User: The target is Ybl169 from Escherichia coli: MAVSTADNLGTAFVDNYGTLTLNSTSAWQLTNNISGYGNVRKTGAGALNISDNAKWTGMTDIIQGTVILGNADSPVMLGSNQVIVEEQGKLSGFGGVAGNLSIVV

The starting antibody Fv, numbered sequentially along each chain, is: VH: QVQLKESGPGLVAPSQSLSITCTVSGFSLTDYNVNWIRQPPGKGLEWLGMIFKKGTVMYNSALKSRLSITKDNSKSQVFLKMNSLQTDDTARYYCARMKTINGYIAYLDYWGQGTLVTVSA VL: DIQMTQTTSSLSASLGDRVTISCRASHDIDGYLNWYQQKPDGTLKLLIYYTDNLQSGVPSRFSGSGSGTDYSLTISNLEQEDVATYFCQQSISAESTFGGGTKLEIK

Co-folded model of the target and the binder:
């Protein structure tokens, strides 16, 4: 699957086998079911809220802004095999990562 | 009166498994998350994992292959199991209740007294 | 993971002193920082949650401050019962980490 950038995916089910860029320039409550072994990149300064719909197994690269995983009452487990939090990125909320977590300083 | 109390084996041989029970009173396990933390002698605190009020479990990523956290809401008990023990798993093991504010602010408002587990041949 | 550093491992002070214990995070933790007291017998209790909120039943001589990566616990008018080890904890995500602790003694 080719690289794609999406500010708003609507309600579509997404199978990602390439690289999917989630460019949240403002706050975005992700409601799509996303699956596949492809990579996901988070860009944009806005917060991205992820619920139980995060099924992808590829790498997650948090380049900019905050990814919020569920909360302390409703946790979210990312199926991603590797999560990278880059210098301008942030990971918060009450969730976990199935794979490795790396935080770039 | 909120209370948590850990009950464990005391002494365990290397390569064996550890099982610790946290018995709680004064609150329901359906209303609060419970965390496990350990402290090796003379060292700091290490978070091991937590079980959420709805049953989801999260683990310290470095230890997750050896850990299992479960609970029985009707018995007010939370269980920690750790496999393949080594001498550096010697520690005081604590359970603690997590309080949350609006799902975002979280902290451990009540702790058990801890139980010492020694891993020795 | 986010590393929490308490550079002062041991601190000695006199009764009535004002002491400050520092805690630094490797990444911005947005004020999601808690403080715990461990008495010599190993018992732990919460002092401060979310940077500066005093837990019910904790004396007002305890206070917290900070932002970003730098946080502090202050004890004014030090008392004998304050002999303890103090730990910070980040809780910005589920996999929380603790500082190494600062042991406070009365000289």
């Amino acid at each position: 699957m080719a690289v794609s950038t999406a500010d708003n995916l609507g309600t579509a089910f997404v199978d990602n086998y390439g690289t999917l860029t989630l460019n949240s320039t403002s706050a975005w409550q992700l409601t799509n079911n996303i699956s596949g072994y492809g990579n996901v990149r988070k860009t944009g300064a806005g917060a991205l809220n992820i619920s139980d719909n995060a099924k992808w197994t590829g790498m997650t690269d948090i380049i900019q802004g905050t990814v919020i995983l569920g909360n302390a009452d409703s946790p979210v487990m990312l199926g991603s095999n590797q999560v990278i939090v880059e210098e301008q990125g942030k990971l918060s909320g009450f969730g976990g990562v199935a794979g490795n977590l790396s935080i770039v300083v | 009166q909120v209370q948590l109390k850990e009950s464990g084996p005391g002494l365990v041989a290397p390569s064996q498994s550890l099982s610790i029970t946290c018995t709680v009173s004064g609150f329901s396990l359906t209303d609060y998350n419970v965390n496990w933390i350990r402290q090796p002698p003379g060292k700091g605190l290490e978070w091991l994992g937590m079980i959420f009020k709805k049953g989801t479990v999260m683990y310290n990523s470095a230890l997750k292959s050896r850990l299992s956290i479960t609970k029985d809401n009707s018995k007010s008990q939370v269980f920690l199991k750790m496999n393949s023990l080594q001498t550096d798993d010697t520690a005081r093991y604590y359970c603690a209740r997590m309080k949350t504010i609006n799902g975002y602010i979280a902290y451990l408002d009540y702790w058990g007294q801890g139980t010492l587990v020694t891993v020795s041949a | 993971d986010i590393q929490m550093t308490q550079t002062t491992s041991s601190l000695s002070a006199s009764l009535g002193d004002r002491v400050t214990i520092s805690c630094r995070a490797s990444h911005d933790i947005d004020g999601y920082l808690n403080w715990y007291q461990q008495k010599p017998d190993g018992t732990l209790k919460l002092l401060i949650y979310y940077t500066d909120n005093l837990q019910s039943g904790v004396p007002s001589r305890f206070s917290g401050s900070g932002s970003g990566t730098d946080y502090s616990l202050t004890i004014s008018n030090l008392e004998q019962e304050d002999v303890a080890t103090y730990f910070c904890q980040q809780s910005i995500s589920a996999e929380s980490t603790f500082g190494g602790g600062t042991k406070l003694e009365i000289k």

Model: Every structure and binding outcome discussed here comes from computational prediction rather than measurement.

User: In the first trial, does heavy-chain G103Y gain or lose affinity for the target?

Model: It is predicted to lose affinity. The mutation puts a large aromatic ring on a flexible CDR-H3 glycine. Neither the starting design nor the variant is placed confidently on the target, so contacts cannot explain the loss.

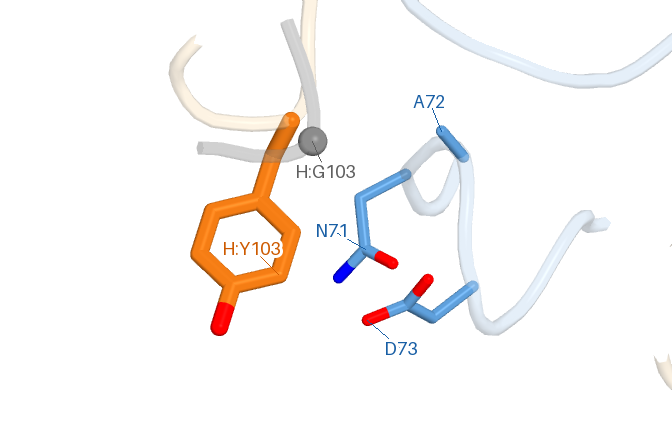
Heavy-chain G103Y with target Asn71, Ala72 and Asp73, showing the old side chain in gray, the new in orange and target residues in blue. These views use one predicted model apiece and draw its polar contacts as dashes; the description keeps to bonds found in a majority of the models.

User: Is heavy-chain M58F/G103K/A106G predicted to strengthen or weaken binding?

Model: Predicted to weaken it. CDR-H2 gains a ring, while CDR-H3 gains a positive charge and loses a methyl group. The binding mode remains uncertain, and no single mutation can be blamed.

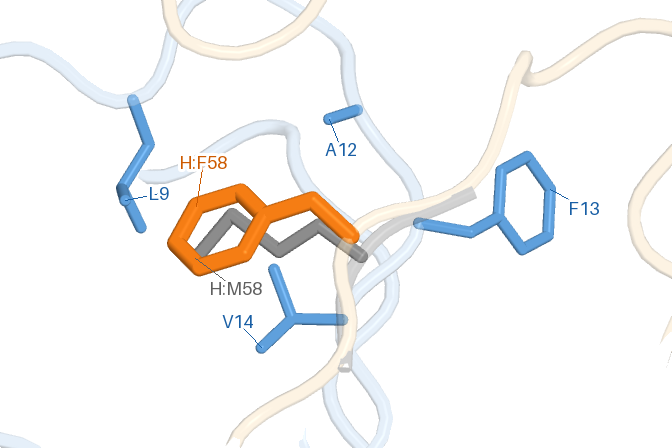
Heavy-chain M58F with target Leu9, Ala12, Phe13 and Val14, the old binder overlaid on the new pose.

User: I need a binder at least as good as the working design. Does heavy-chain K53T/M58F with light-chain I92E clear that bar?

Model: No, its predicted binding falls short. CDR-H2 loses a positive charge and gains a ring, and a hydrophobic CDR-L3 residue turns acidic. There is still no reliable pose to interpret.

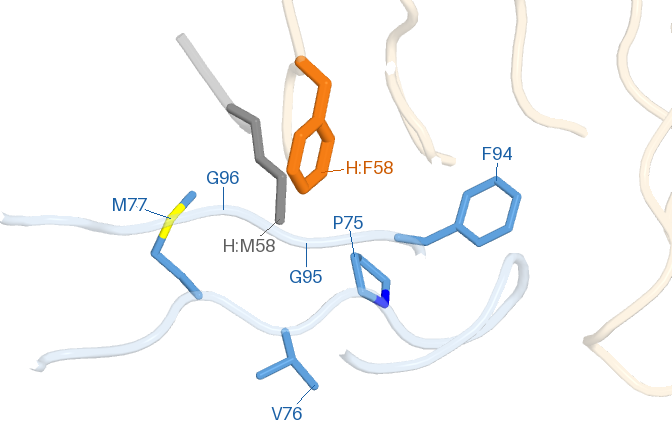
Heavy-chain M58F with target Pro75, Met77, Phe94 and Gly95.

User: Is heavy-chain F52W/G103N with light-chain S91I expected to enhance or reduce affinity?

Model: Expected to reduce it. All three side chains grow, across CDR-H2, CDR-H3 and CDR-L3, but the antibody finds no convincing placement and the cause is unclear. The starting sequence remains the working design.

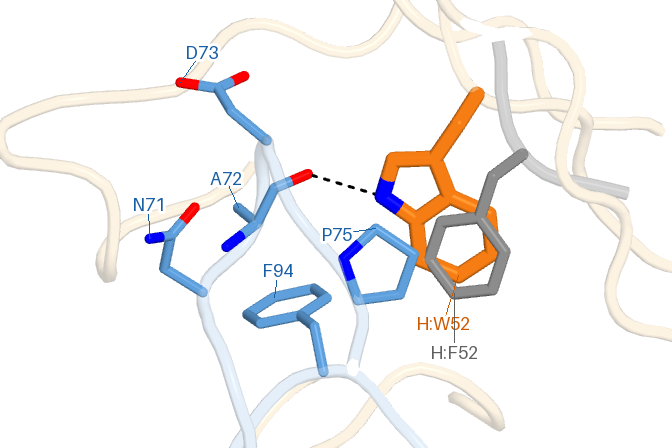
Heavy-chain F52W with target Ala72, Asp73, Pro75 and Phe94.

User: Does heavy-chain M58L gain or lose affinity?

Model: It gains predicted affinity and becomes the working design. With methionine at this CDR-H2 position the pose is uncertain; with leucine it is credible, and Leu58 rests against Met77 and Gly95 in the target's strands. Leucine is similarly hydrophobic but branched and less flexible, which may suit the surface beside a glycine.

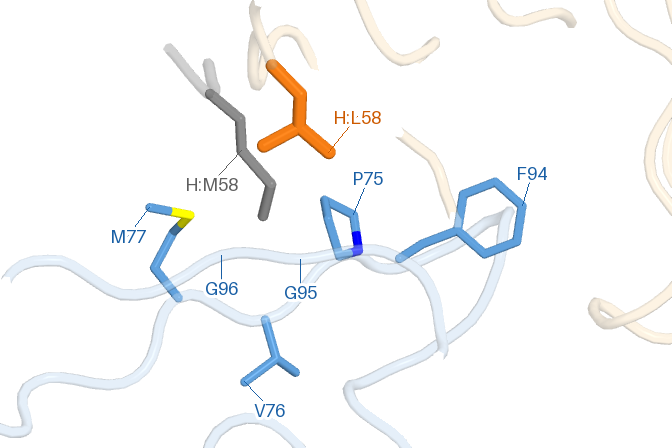
Heavy-chain M58L with target Pro75, Met77, Phe94 and Gly95.

User: Does heavy-chain A106Y with light-chain S91F/I92W strengthen or weaken binding?

Model: It is predicted to weaken it greatly. In the working design, heavy-chain Ala106 lies against target Phe94, which light-chain Ser91 grazes. Light-chain Ile92 contacts target Ser92 and forms a backbone hydrogen bond with Gly93. With aromatics at all three positions, the pose becomes unreliable. Crowding around Phe94 is plausible, though no one ring can be singled out.

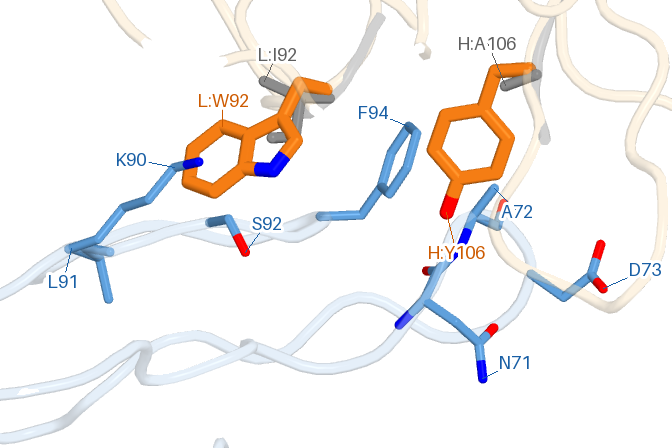
Light-chain I92W and heavy-chain A106Y with target Lys90, Ser92 and Phe94, the variant overlaid on the earlier pose.

User: Does heavy-chain L58F at least match the working design?

Model: No, it falls short in the predictions. Leucine's fit against target Met77 and Gly95 gives way to an uncertain pose. Both methionine and phenylalanine do worse here, suggesting that shape matters beyond hydrophobicity.

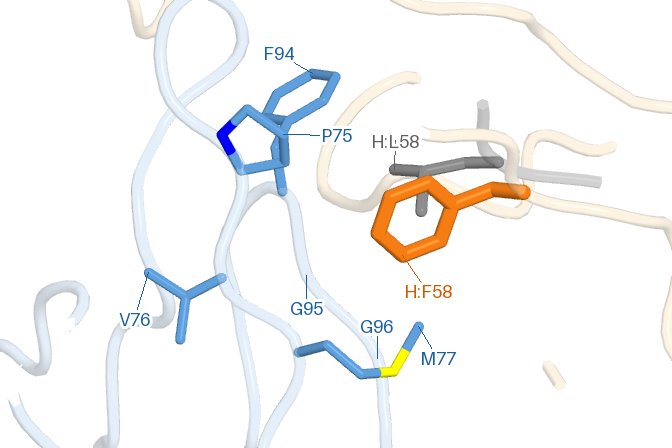
Heavy-chain L58F with target Pro75, Met77 and Gly95.

User: Is light-chain D30L expected to enhance or reduce affinity?

Model: Neither; expected affinity is about the same, and the mutation is not kept. Asp30 in CDR-L1 forms a salt bridge with target Lys90, whereas leucine only brushes Ala47 and Ile68.

The pose also shifts. On the heavy chain, Leu58 reaches target Phe94 as Ala106 leaves it, the Gly103 backbone hydrogen-bonds to target Asp73, and Tyr104 to target Gln29. These gains may offset the lost contacts.

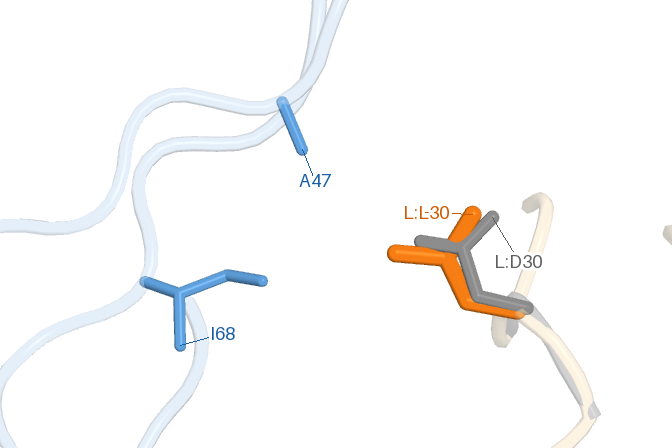
Light-chain D30L with target Ala47 and Ile68, the old binder overlaid on the new pose.

User: Does light-chain S93L gain or lose affinity?

Model: It gains a great deal of predicted affinity and is carried forward. Serine at this CDR-L3 position hardly reaches target Gly93, while leucine nestles against the strand residues Leu91 and Ser92, probably burying nonpolar surface. Elsewhere, heavy-chain Tyr104 gains packing against target Ile68 and Asn71, although heavy-chain Thr100 loses a hydrogen bond to Asp73.

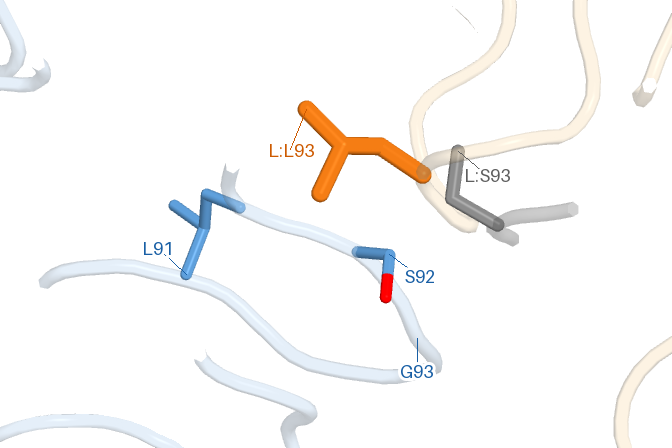
Light-chain S93L with target Leu91, Ser92 and Gly93.

User: Is light-chain L93R predicted to strengthen or weaken binding?

Model: Predicted to weaken it sharply. Arginine still touches target Leu91 but loses Ser92. Its long, charged side chain is probably a poor substitute beside a hydrophobic residue.

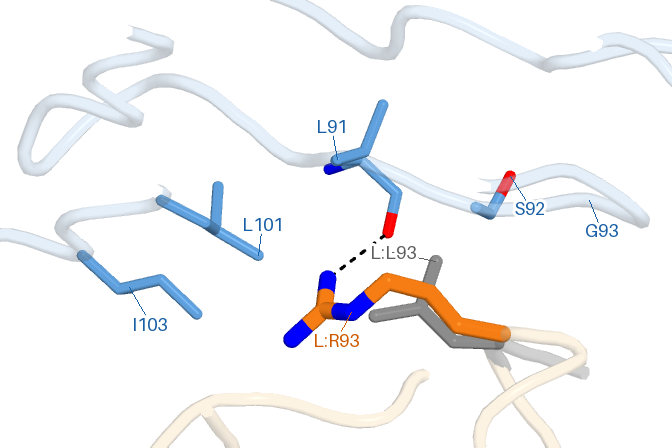
Light-chain L93R with target Leu91, Ser92, Leu101 and Ile103.

User: Does heavy-chain T56L/Y104A with light-chain L93R hold up against the working design?

Model: No, its predicted binding falls far short. Heavy-chain position 56 contacts target Pro75 either way. Removing the Tyr104 ring costs a hydrogen bond to target Asn49 and packing against Ile68 and Asn71, leaving an alanine that skims Phe94. Light-chain Arg93 reaches both Leu91 and Ser92 this time. Since L93R is already very damaging alone, the tyrosine's share of the loss is unknown.

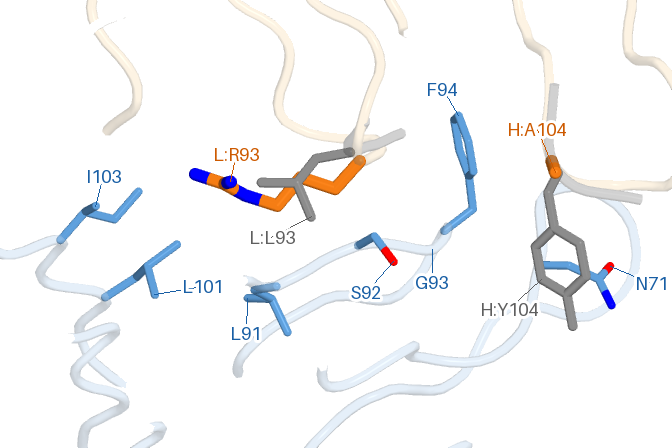
Light-chain L93R and heavy-chain Y104A with target Asn71, Leu91, Ser92 and Phe94.

User: Should I expect heavy-chain K53N to enhance or reduce affinity?

Model: Expect it to reduce affinity. Lys53 in CDR-H2 lies along Asp73, in a target loop, and forms a salt bridge with it. The shorter, neutral asparagine offers only a hydrogen bond, which apparently cannot replace the charge pairing and packing.

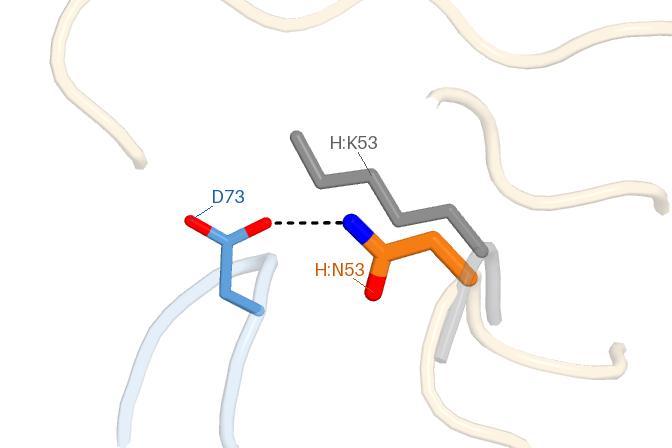
Heavy-chain K53N with target Asp73.

User: Does light-chain L93V gain or lose affinity?

Model: It is predicted to lose heavily. Valine keeps the contact with target Leu91 but not Ser92. It is hydrophobic but shorter than leucine, so together with serine and arginine it suggests that this site needs both nonpolar character and reach.

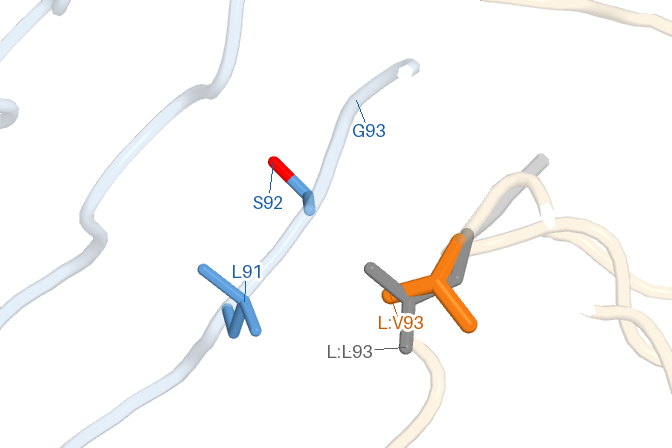
Light-chain L93V with target Leu91, Ser92 and Gly93.

User: Does heavy-chain T56S/G103L with light-chain D30F strengthen or weaken binding?

Model: Predicted binding is much weaker. In the working design, heavy-chain Thr56 touches target Pro75, heavy-chain Gly103 makes a backbone hydrogen bond with Ala72, and light-chain Asp30 pairs with Lys90. The variant has no dependable pose. A side chain at 103 might hinder the close backbone approach, but this trial cannot separate the mutations.

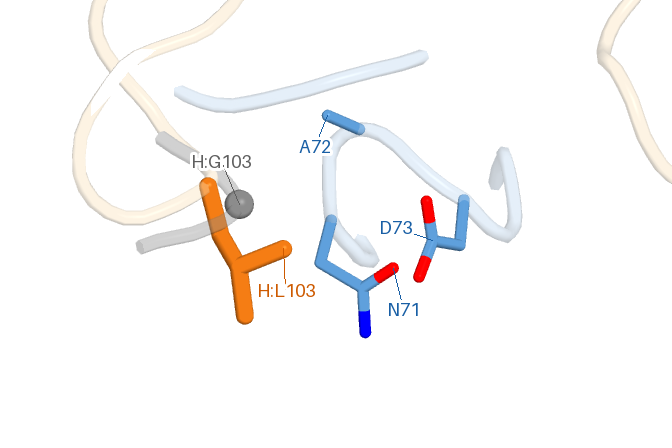
Heavy-chain G103L with target Asn71, Ala72 and Asp73.

User: Is heavy-chain T100S with light-chain H27V/I92L at least as good as the working design?

Model: Yes, it is predicted to surpass it, and all three mutations are kept. Light-chain Leu92 preserves isoleucine's contact with target Ser92 and its backbone hydrogen bond with Gly93, and adds packing against Lys90.

The other mutations shed contacts. Light-chain Val27 stays against target Val105 but loses histidine's packing and hydrogen bond with Ile103, and heavy-chain Ser100 only grazes Ala72, where threonine sat snugly. Leucine's different branching may help, but none of the three is tested alone.

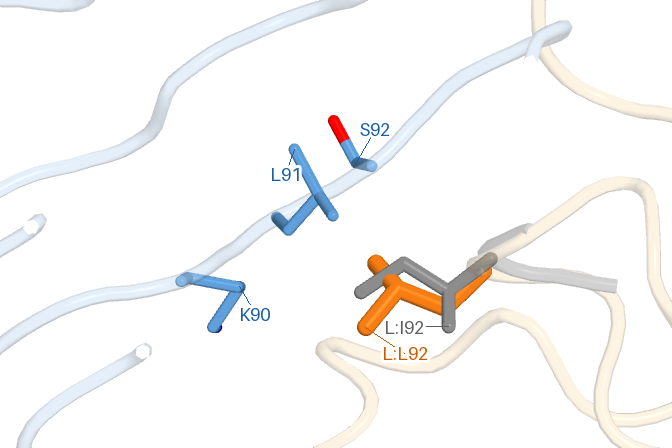
Light-chain I92L with target Lys90, Leu91 and Ser92.

User: Which design comes out best overall?

Model: The one carrying heavy-chain M58L/T100S and light-chain H27V/I92L/S93L. Its predicted binding is far better than the start's, with moderate confidence in the interface.

Its sequence is: VH: QVQLKESGPGLVAPSQSLSITCTVSGFSLTDYNVNWIRQPPGKGLEWLGMIFKKGTVLYNSALKSRLSITKDNSKSQVFLKMNSLQTDDTARYYCARMKSINGYIAYLDYWGQGTLVTVSA VL: DIQMTQTTSSLSASLGDRVTISCRASVDIDGYLNWYQQKPDGTLKLLIYYTDNLQSGVPSRFSGSGSGTDYSLTISNLEQEDVATYFCQQSLLAESTFGGGTKLEIK

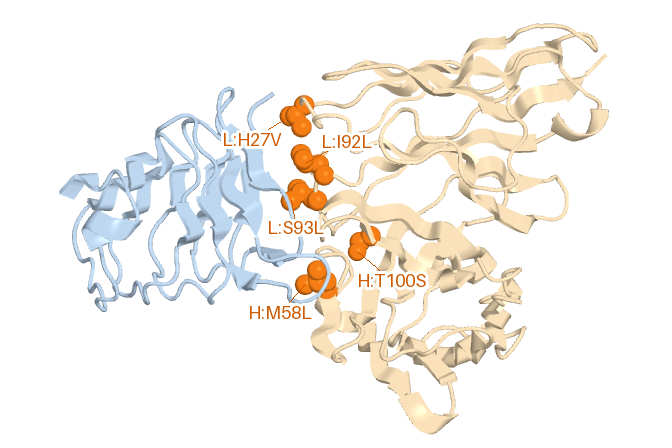
The final complex, with the target pale blue, the binder pale orange and side chains that differ from the start as orange spheres.

User: What does this target want from a binder?

Model: The predictions favor well-fitted hydrophobic side chains along the target's Lys90 to Gly95 stretch. The clearest preferences are leucine at light-chain 93, against Leu91 and Ser92, and leucine at heavy-chain 58, finally against Pro75 and Gly95. Light-chain Leu92 and Ala94 make backbone hydrogen bonds with Gly93, while Ala94 and heavy-chain Phe52, Met98 and Ala106 surround target Phe94.

At the target's Asn71 to Pro75 loop, they favor a positive heavy-chain Lys53 facing Asp73. With less direct support, they also favor keeping heavy-chain Gly103 against the Ala72 backbone and Tyr104 against Asn49, Ile68 and Asn71. Light-chain Asp28 pairs with target Lys90 in the final model, though the earlier bridge from Asp30 appears dispensable.

The predictions argue against serine, valine or arginine at light-chain 93, methionine or phenylalanine at heavy-chain 58, asparagine at heavy-chain 53, and adding several aromatic rings at once around target Phe94.